Interviewer: The target is a bacterial thiamine-binding protein of the MTH1187 family: MALLAISVAPGGTGSTSVSEYVAKAIKVATEDGRVKVELGPMFSTLEGEFEDVWEVARKMHLALVEAGAPRIATSIKIDDRRDKESTIESKMSALNSRL

The starting binder is an antibody Fv: VH: EVQLVQSGPELKKPGASVKVSCKASGYNFITNTMNWVRQAPGQGLEWMGWIIPLMGYPTYADDFKGRFVFSLDTSVSTAYLQISSLKAEDTAVYYCERVNAEHNWGQGTLVTVSS VL: DIQVTQSPSSLSASVGDRVTITCITSTDINGKLNWYQQKPGKVPKLLISGTTYLQPGVPSRFSGSGSGTDFTLTISSLQPEDVATYYCLQTSSDISTFGQGTKVEIK

Backbone model:
């Protein structure tokens, strides 16, 4: 099980707000259905198998491409614990302490 | 453990308004998205739109822009669908759906509009 | 809005038959297609997300395939409990769209 924190941000958006682009990425992640998604004010957290969280993160980035963002900044942090199960609940305080 | 409990059936006349509630429990309401879906009697599913509680933005499908309003009361983990100027064609079951890895559905609220 | 055309609108098949339901979208949706089952009198249930991802607890006789604009739900061996209406949902844009549904019955 892995936890992946992701933040996607468009650059040079002109008239489209950052919130609108982020909402599109969130919809892609939640409708994909293979990972648990927890929204946060700075980062969203994906919980699932390692390959699944990577694939969903890739789709979130590409959602901004599909929406026409001319430049995209994406930050990703992964906690891939293979000796004990990780969950969003067990890692939420660590992510919040970095904000 | 995740539950979405909707308000009971409504019988309304054309031109009235209705407010359907969807009370969520068993998950973090603010950090999850909520869809609204309707189904007229004997008909297929229609995706109405969605709302992200954390961001506060409703998005509506084209056929549901105008008379249909999504809102929230985060203090009681409840989503609302308000329909104004009711028409006979608004007669349907209205569902809320929490969308994540687990798709959880409310039981549906029948709204009947008849003169 | 992205248009979704689902076919057939209904079908009748025998237990054990292979059943195929198709959805065609007006534009490439990059595999963002879900399949739902609604048994009579029940709420809808997600079967398959992202074209091919079988949801936990869904029988392995259900499978999804497709790419671009053409997508298929397959039931490899129809069972009596599979009597339902099936819907595809495109999720590619900020507006999702259901197909019209396919009613599956046993002969």
């Amino acid at each position: 099980m892995a936890l992946l924190a992701i933040s996607v941000a468009p650059g040079g958006t002109g008239s489209t707000s950052v919130s609108e682009y982020v909402a599109k990425a969130i919809k892609v992640a939640t409708e994909d259905g293979r990972v648990k998604v927890e929204l946060g004010p700075m980062f969203s957290t994906l919980e699932g198998e390692f390959e699944d969280v990577w694939e969903v993160a890739r789709k979130m980035h590409l959602a901004l491409v599909e929406a026409g963002a001319p430049r995209i900044a994406t930050s990703i942090k992964i906690d891939d614990r293979r000796d004990k199960e990780s969950t969003i609940e067990s890692k939420m305080s660590a992510l919040n302490s970095r904000l | 453990e995740v539950q979405l409990v909707q308000s009971g059936p409504e019988l309304k006349k054309p031109g009235a308004s209705v407010k359907v509630s969807c009370k969520a429990s068993g998950y973090n309401f603010i950090t999850n998205t909520m869809n609204w879906v309707r189904q007229a009697p004997g008909q297929g599913l229609e995706w109405m739109g969605w709302i992200i509680p954390l961001m506060g933005y409703p998005t509506y499908a084209d056929d549901f822009k105008g008379r249909f309003v999504f809102s929230l009361d985060t203090s009681v983990s409840t989503a609302y669908l308000q329909i104004s100027s009711l028409k006979a064609e608004d007669t349907a079951v209205y569902y809320c759906e929490r969308v994540n890895a687990e798709h959880n559905w409310g039981q549906g609220t029948l709204v009947t509009v008849s003169s | 809005d992205i248009q979704v055309t689902q076919s057939p609108s209904s079908l009748s098949a025998s237990v054990g038959d292979r059943v195929t339901i198709t959805c065609i979208t007006s534009t490439d949706i990059n595999g963002k297609l879900n399949w739902y089952q609604q048994k009579p009198g029940k709420v809808p249930k997600l079967l398959i997300s992202g074209t091919t991802y079988l949801q936990p607890g869904v029988p392995s006789r259900f499978s999804g395939s497709g790419s671009g604009t053409d997508f298929t739900l397959t039931i490899s061996s129809l069972q009596p409990e599979d009597v339902a209406t099936y819907y595809c949902l495109q999720t590619s844009s900020d507006i999702s769209t259901f197909g019209q549904g396919t009613k599956v019955e046993i002969k």

Where do they meet?

Designer: Mainly along a target helix carrying Ala23, Lys27 and Glu31, the following loop, and a strand from Lys36 to Leu39. Binder residues are marked HC or LC for heavy or light chain, numbered sequentially along each; unmarked residues are the target's. Every structure and outcome here comes from computation, not from an assay.

Interviewer: Is the candidate with HC Thr31→Ser and HC Asn100→Asp a weaker or stronger partner?

Designer: Much weaker, the prediction says. HC Ser31 keeps the backbone pairing with Leu39 but loses threonine's hydrogen bond to Glu38. HC Asp100 still bonds to the Val37 backbone, yet brings negative charge to the strand bearing Glu38. Either change could be responsible.

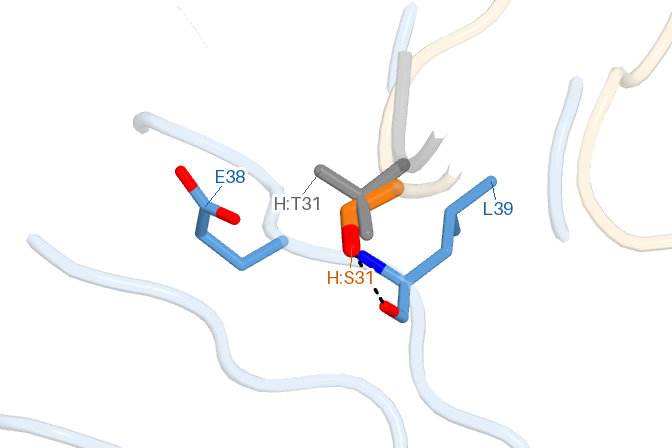
HC Thr31→Ser beside Glu38 and Leu39, with the old side chain gray, the new one orange and target residues blue. Dashes in these pictures mark polar contacts in a single prediction; some don't hold up in repeat predictions, and the text doesn't count them.

Interviewer: What happens with LC Asn30→Ser, LC Thr52→Lys and LC Ser92→Tyr?

Designer: Predicted binding deteriorates. The shorter LC Ser30 loses the hydrogen bond to Glu66, while LC Lys52 finds no steady partner and LC Tyr92 only grazes Glu66. Hydrogen bonding to Glu31 also thins out elsewhere.

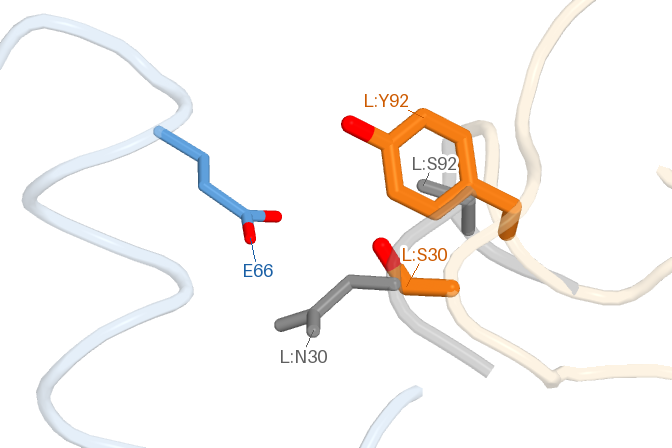
LC Asn30→Ser and LC Ser92→Tyr near Glu66.

Interviewer: Give me a call on HC Asn35→Glu with HC Tyr57→Ile: keep, cut, or indifferent?

Designer: Cut; modelled binding worsens. HC Asn35 hydrogen-bonds to Glu31, and glutamate replaces that bond with a likely repulsion between neighbouring acids. HC Ile57 offers only a faint contact with Ser19.

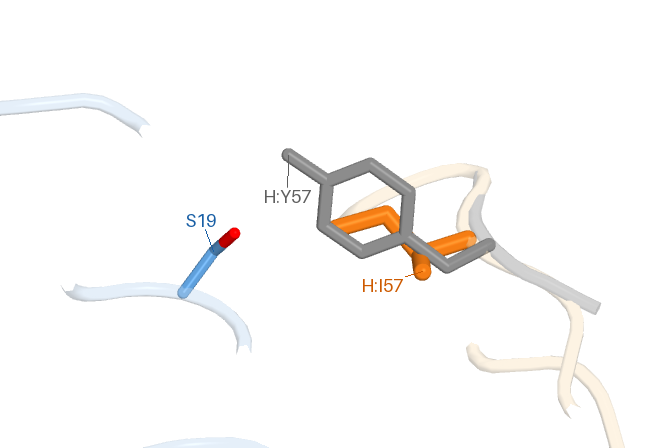
HC Tyr57→Ile near Ser19.

Interviewer: Does HC Thr31→Ser with HC His103→Arg strengthen binding?

Designer: Yes, predicted binding strengthens, and this becomes the baseline. HC His103, in the third heavy-chain loop, hardly reaches the helix. The longer, positive arginine forms a salt bridge with Glu31 and hydrogen-bonds to the backbones of Thr30 and Glu31. That plausibly outweighs the bonds lost from HC Asn35 to Glu31 and from LC Asn34 to its backbone. HC Ser31 maintains the pairing with Leu39, and neither mutation is tested alone.

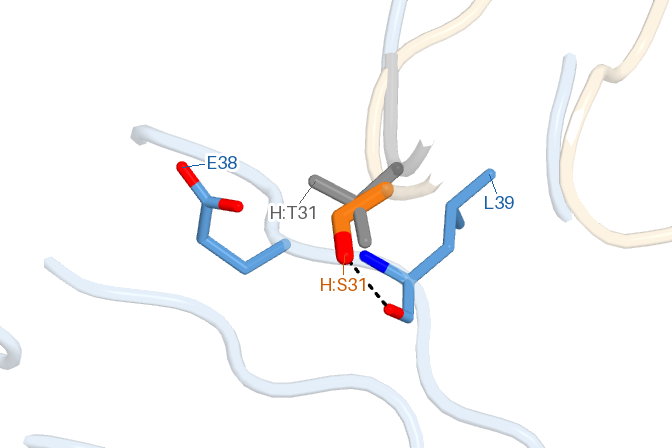
HC Thr31→Ser with Glu38 and Leu39.

Interviewer: Weaker or stronger with HC Asn28→Leu, LC Ser49→Gly and LC Leu89→Val?

Designer: Weaker, by prediction. The framework residue LC Ser49 hydrogen-bonds to the Asp32 backbone, and glycine has no hydroxyl to offer. The other two positions have only marginal target contact to begin with, so that lost bond is the most visible suspect.

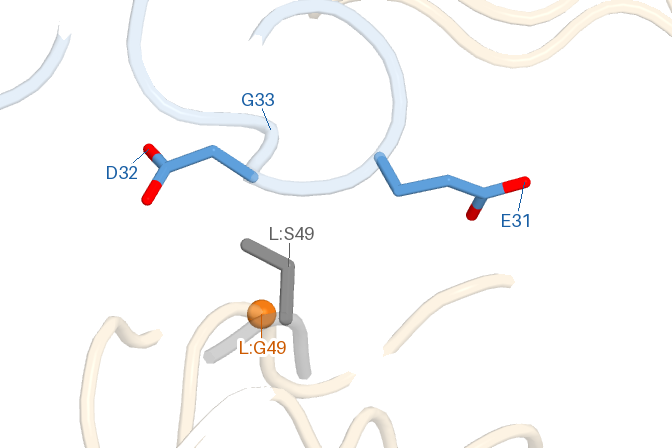
LC Ser49→Gly beside Glu31, Asp32 and Gly33.

Interviewer: What happens when the binder carries HC Thr33→Lys, HC Asn100→Gln and LC Thr91→His?

Designer: Computed binding deteriorates sharply, and the complex cannot be placed reliably. In the baseline, these positions lie by Thr30, Val37 and Lys27 respectively. All three side chains grow, so crowding is possible, but there are no trustworthy new contacts to confirm it.

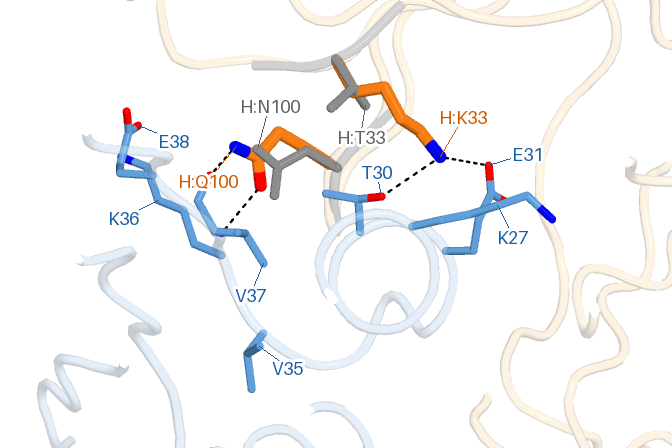
HC Asn100→Gln and HC Thr33→Lys, with Thr30, Val37 and neighbouring target residues.

Interviewer: Keep or cut HC Ile52→Leu with HC Arg103→Pro?

Designer: Cut; predicted binding is far worse. Proline gives up the arginine's salt bridge and backbone bonds at Thr30 and Glu31, and may also reshape the loop. HC Leu52 meanwhile shifts its hydrophobic contact from Ala23 to Leu39.

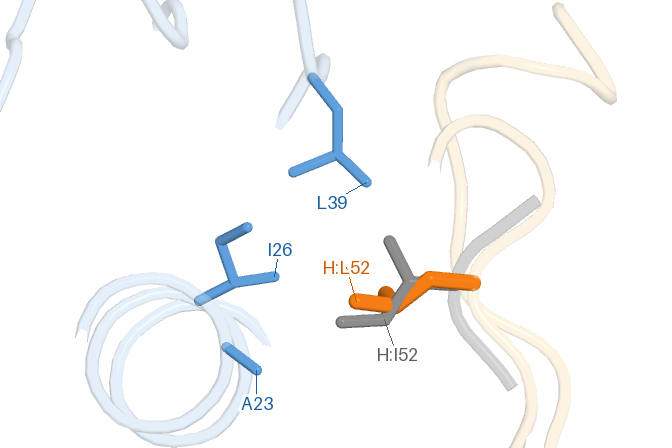
HC Ile52→Leu among Ala23, Ile26 and Leu39.

Interviewer: Do HC Ala101→Val, LC Ser49→Asn and LC Tyr53→Thr strengthen binding?

Designer: No, modelled binding stays about the same, so the baseline stands. HC Val101 adds contact with Lys36, and LC Asn49 bonds to the backbone of Glu31 as well as Asp32. But LC Thr53 loses tyrosine's hold on Arg34. The gains and losses may cancel.

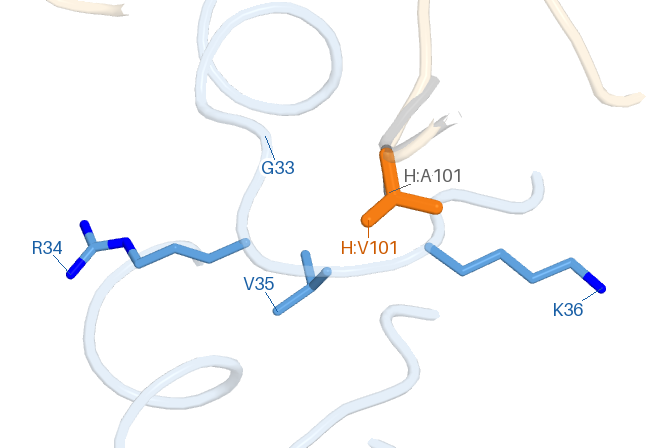
HC Ala101→Val beside the target stretch from Gly33 to Lys36.

Interviewer: Is the candidate with HC Ser31→Gly and HC Asn100→Arg weaker or stronger?

Designer: Far weaker, as computed. HC Gly31 retains only the backbone pairing with Leu39. HC Arg100 gains salt bridges with Glu38 and Glu89 but drops the bond to the Val37 backbone, and the same loop loosens around Glu31. New charge pairs apparently cannot make up for the lost fit.

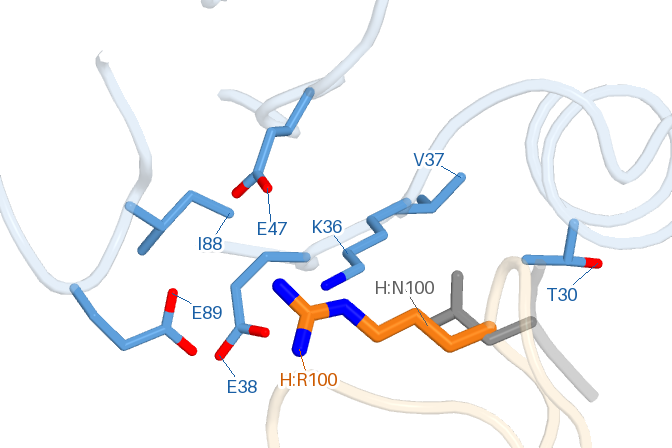
HC Asn100→Arg with Lys36, Val37, Glu38 and Glu89.

Interviewer: What becomes of binding with HC Asn28→Lys and HC Asn32→His?

Designer: It is expected to stay level, and neither mutation is carried forward. Both positions, in the first heavy-chain loop, only skim the target strand before and after. HC Lys28 forms no salt bridge despite having Glu38 nearby.

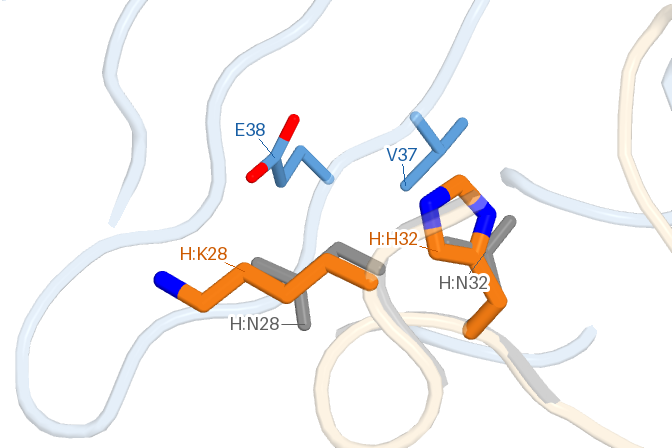
HC Asn32→His and HC Asn28→Lys near Val37 and Glu38.

Interviewer: Your call on HC Asn35→Tyr with HC Ile52→Phe?

Designer: Cut; predicted binding worsens. HC Tyr35 gains a hydrogen bond to Glu31, and HC Phe52 meets Ile26 and Leu39 instead of Ala23. However, HC Val99 loses contact with Glu31, suggesting that the rings disturb the packing around them.

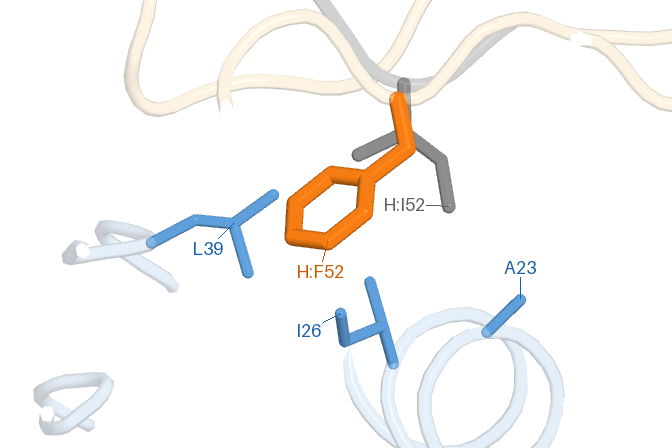
HC Ile52→Phe among Ala23, Ile26 and Leu39.

Interviewer: Does HC Asn32→Val with HC Arg103→Gly strengthen binding?

Designer: No, computed binding gets much weaker, with no dependable arrangement of the complex. HC Asn32 has little target contact to lose, whereas glycine removes the whole side chain that grips Thr30 and Glu31. I suspect that loss, since the proline candidate also fares badly.

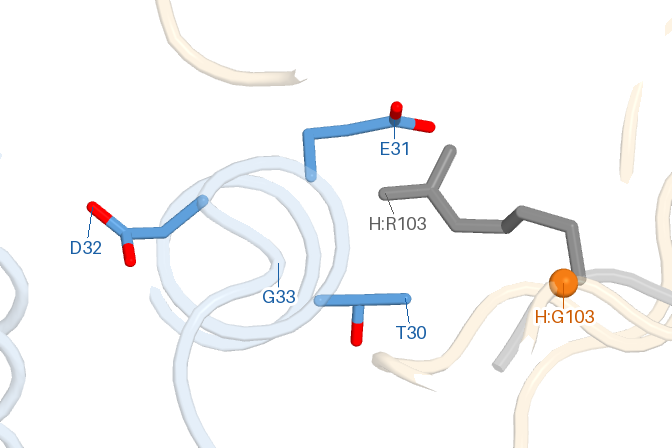
HC Arg103→Gly beside the target stretch from Thr30 to Gly33.

Interviewer: Do HC Ile52→Trp and LC Ser49→Gly make a weaker or stronger partner?

Designer: A much weaker one, in the prediction. HC Trp52 spreads beyond Ala23 to Val22, Ile26 and Leu39, but HC Met55 leaves Ser19, and LC Gly49 again forfeits the Asp32 backbone bond. The large ring may displace its own loop, so more contact need not mean a better fit.

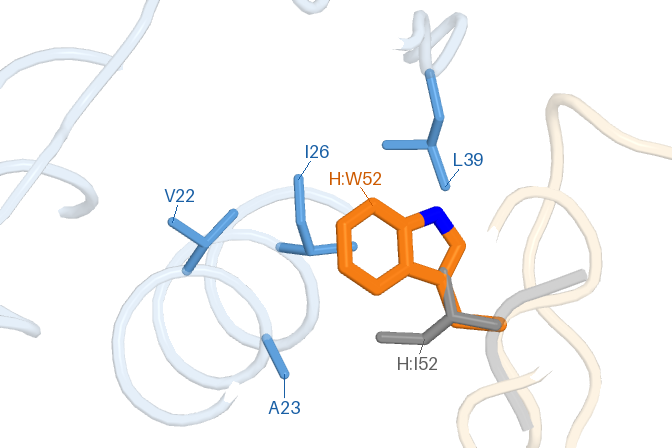
HC Ile52→Trp with Val22, Ala23, Ile26 and Leu39.

Interviewer: What happens with HC Thr33→Ser, LC Thr91→Arg and LC Ser93→Gln?

Designer: Predicted binding falls steeply, and no credible binding geometry emerges. In the baseline, both light-chain positions hydrogen-bond to Lys27 through their backbones. Arginine there could crowd or repel that lysine, though this is conjecture.

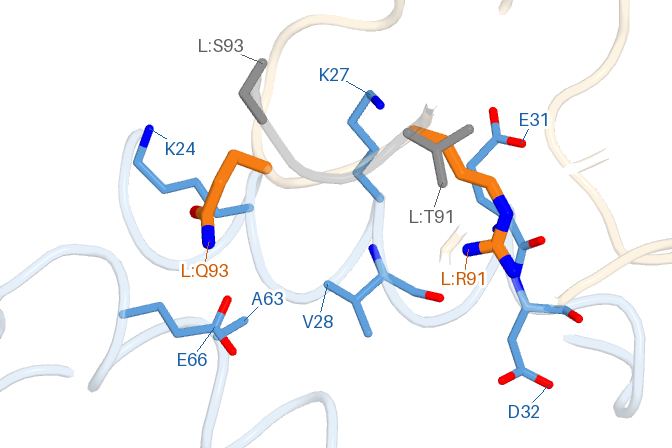
LC Thr91→Arg and LC Ser93→Gln overlaid on the baseline pose, near Lys24, Lys27 and Glu31.

Interviewer: Keep, cut, or indifferent on HC Asn100→Lys with HC Ala101→Tyr?

Designer: Cut; modelled binding is far worse. HC Lys100 trades the Val37 backbone bond for a salt bridge with Glu38, and HC Tyr101 extends its contact from Val35 across Gly33 to Lys36. As in the HC Arg100 candidate, the loop's hold on Glu31 slackens, perhaps because bulky residues shift it.

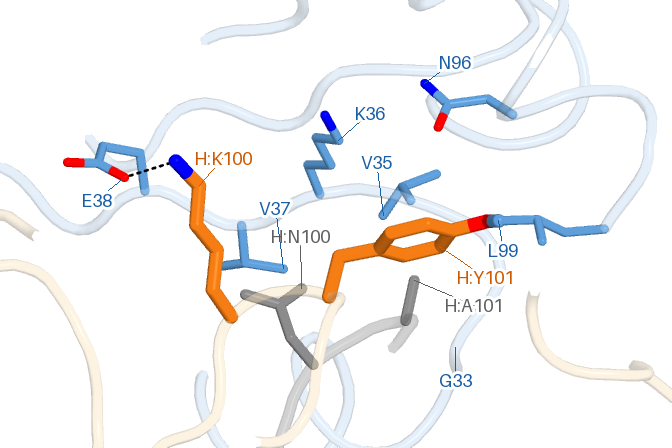
HC Asn100→Lys and HC Ala101→Tyr near Val35, Lys36, Val37 and Glu38.

Interviewer: Do HC Asn32→Ser, HC Thr33→Ser and HC Met55→Ile strengthen binding?

Designer: No, it is predicted to weaken. The smaller serines lose light contacts with Glu38 and Thr30, and HC Ile55 scarcely reaches Ser19, where methionine rests. HC Ser31 also swaps a Leu39 hydrogen bond for one to Glu38. Small losses may be adding up.

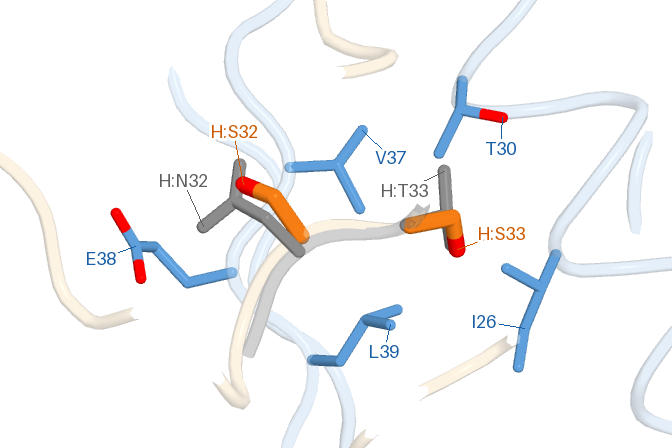
HC Asn32→Ser and HC Thr33→Ser near Ile26, Thr30, Glu38 and Leu39.

Interviewer: Weaker or stronger with HC Tyr57→His, LC Gly31→Asp and LC Ser93→Gly?

Designer: Stronger, by prediction, and all three join the baseline. LC Asp31, in the first light-chain loop, forms a salt bridge with Lys59 where glycine has no steady partner. LC Gly93 keeps the Lys27 bond, which uses only its backbone, while HC His57 gives up the baseline's contact with Ala23. The new charge pair is the likeliest contributor, though it is not isolated.

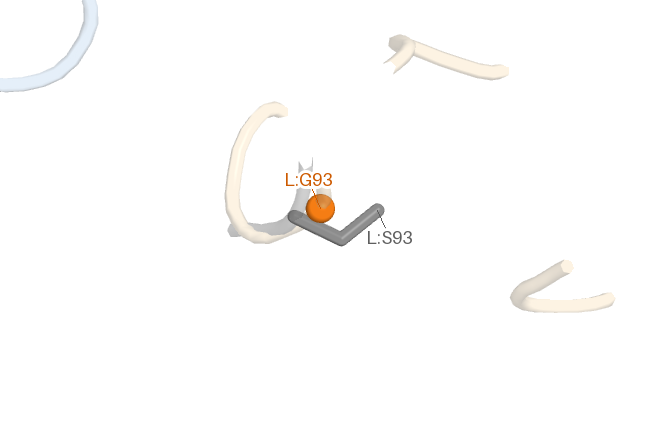
LC Ser93→Gly, with no target residue near enough to draw.

Interviewer: What happens with HC Trp50→Tyr, HC Met55→Asn and LC Thr91→Tyr?

Designer: Computed binding stays level, so these are left out. HC Tyr50 gains a bond to the Ala23 backbone but loses Ile26, and HC Asn55 lets go of Ser19. LC Tyr91 keeps its backbone bond to Lys27 and lies against Val28, Glu31 and Asp32, which may compensate.

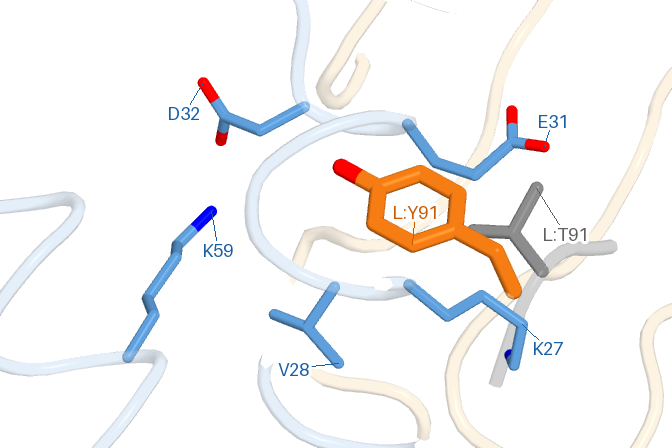
LC Thr91→Tyr with Lys27, Val28, Glu31 and Asp32.

Interviewer: Which design comes out best overall?

Designer: The one carrying HC Thr31→Ser, HC Tyr57→His, HC His103→Arg, LC Gly31→Asp and LC Ser93→Gly. Its interface is modelled with confidence, and it is predicted to bind better than the start: VH: EVQLVQSGPELKKPGASVKVSCKASGYNFISNTMNWVRQAPGQGLEWMGWIIPLMGHPTYADDFKGRFVFSLDTSVSTAYLQISSLKAEDTAVYYCERVNAERNWGQGTLVTVSS VL: DIQVTQSPSSLSASVGDRVTITCITSTDINDKLNWYQQKPGKVPKLLISGTTYLQPGVPSRFSGSGSGTDFTLTISSLQPEDVATYYCLQTSGDISTFGQGTKVEIK

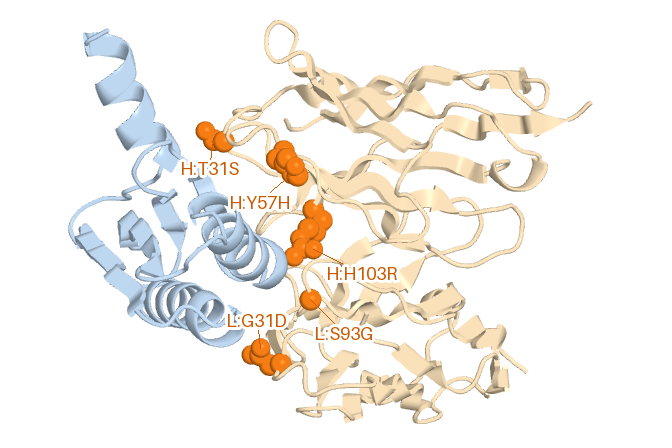
The final complex, with the target pale blue, the binder pale orange and side chains that differ from the start as orange spheres.

Interviewer: So what does this target want from a binder?

Designer: The predictions favor complementary charges that fit the existing geometry: HC Arg103 at Glu31, LC Asp31 at Lys59, LC Lys32 at Glu66 and LC Asp94 at Lys24. They also favor compact polar residues that bond to the target's backbone, namely HC Ser31 at Leu39, HC Asn100 at Val37 and LC Ser49 at Asp32. An aromatic HC Trp50 and a medium-sized hydrophobic HC Ile52 cover Ala23 and Ile26, while the third light-chain loop holds Lys27 largely through its backbone.

Since mutations come in groups, the warnings are inferences. The predictions argue against an acid at HC position 35, leucine or aromatic rings at HC position 52, glycine at LC position 49, and replacing HC Asn100 or HC Arg103. They favor added contacts where the backbone bonds to the strand and the grip on Glu31 survive.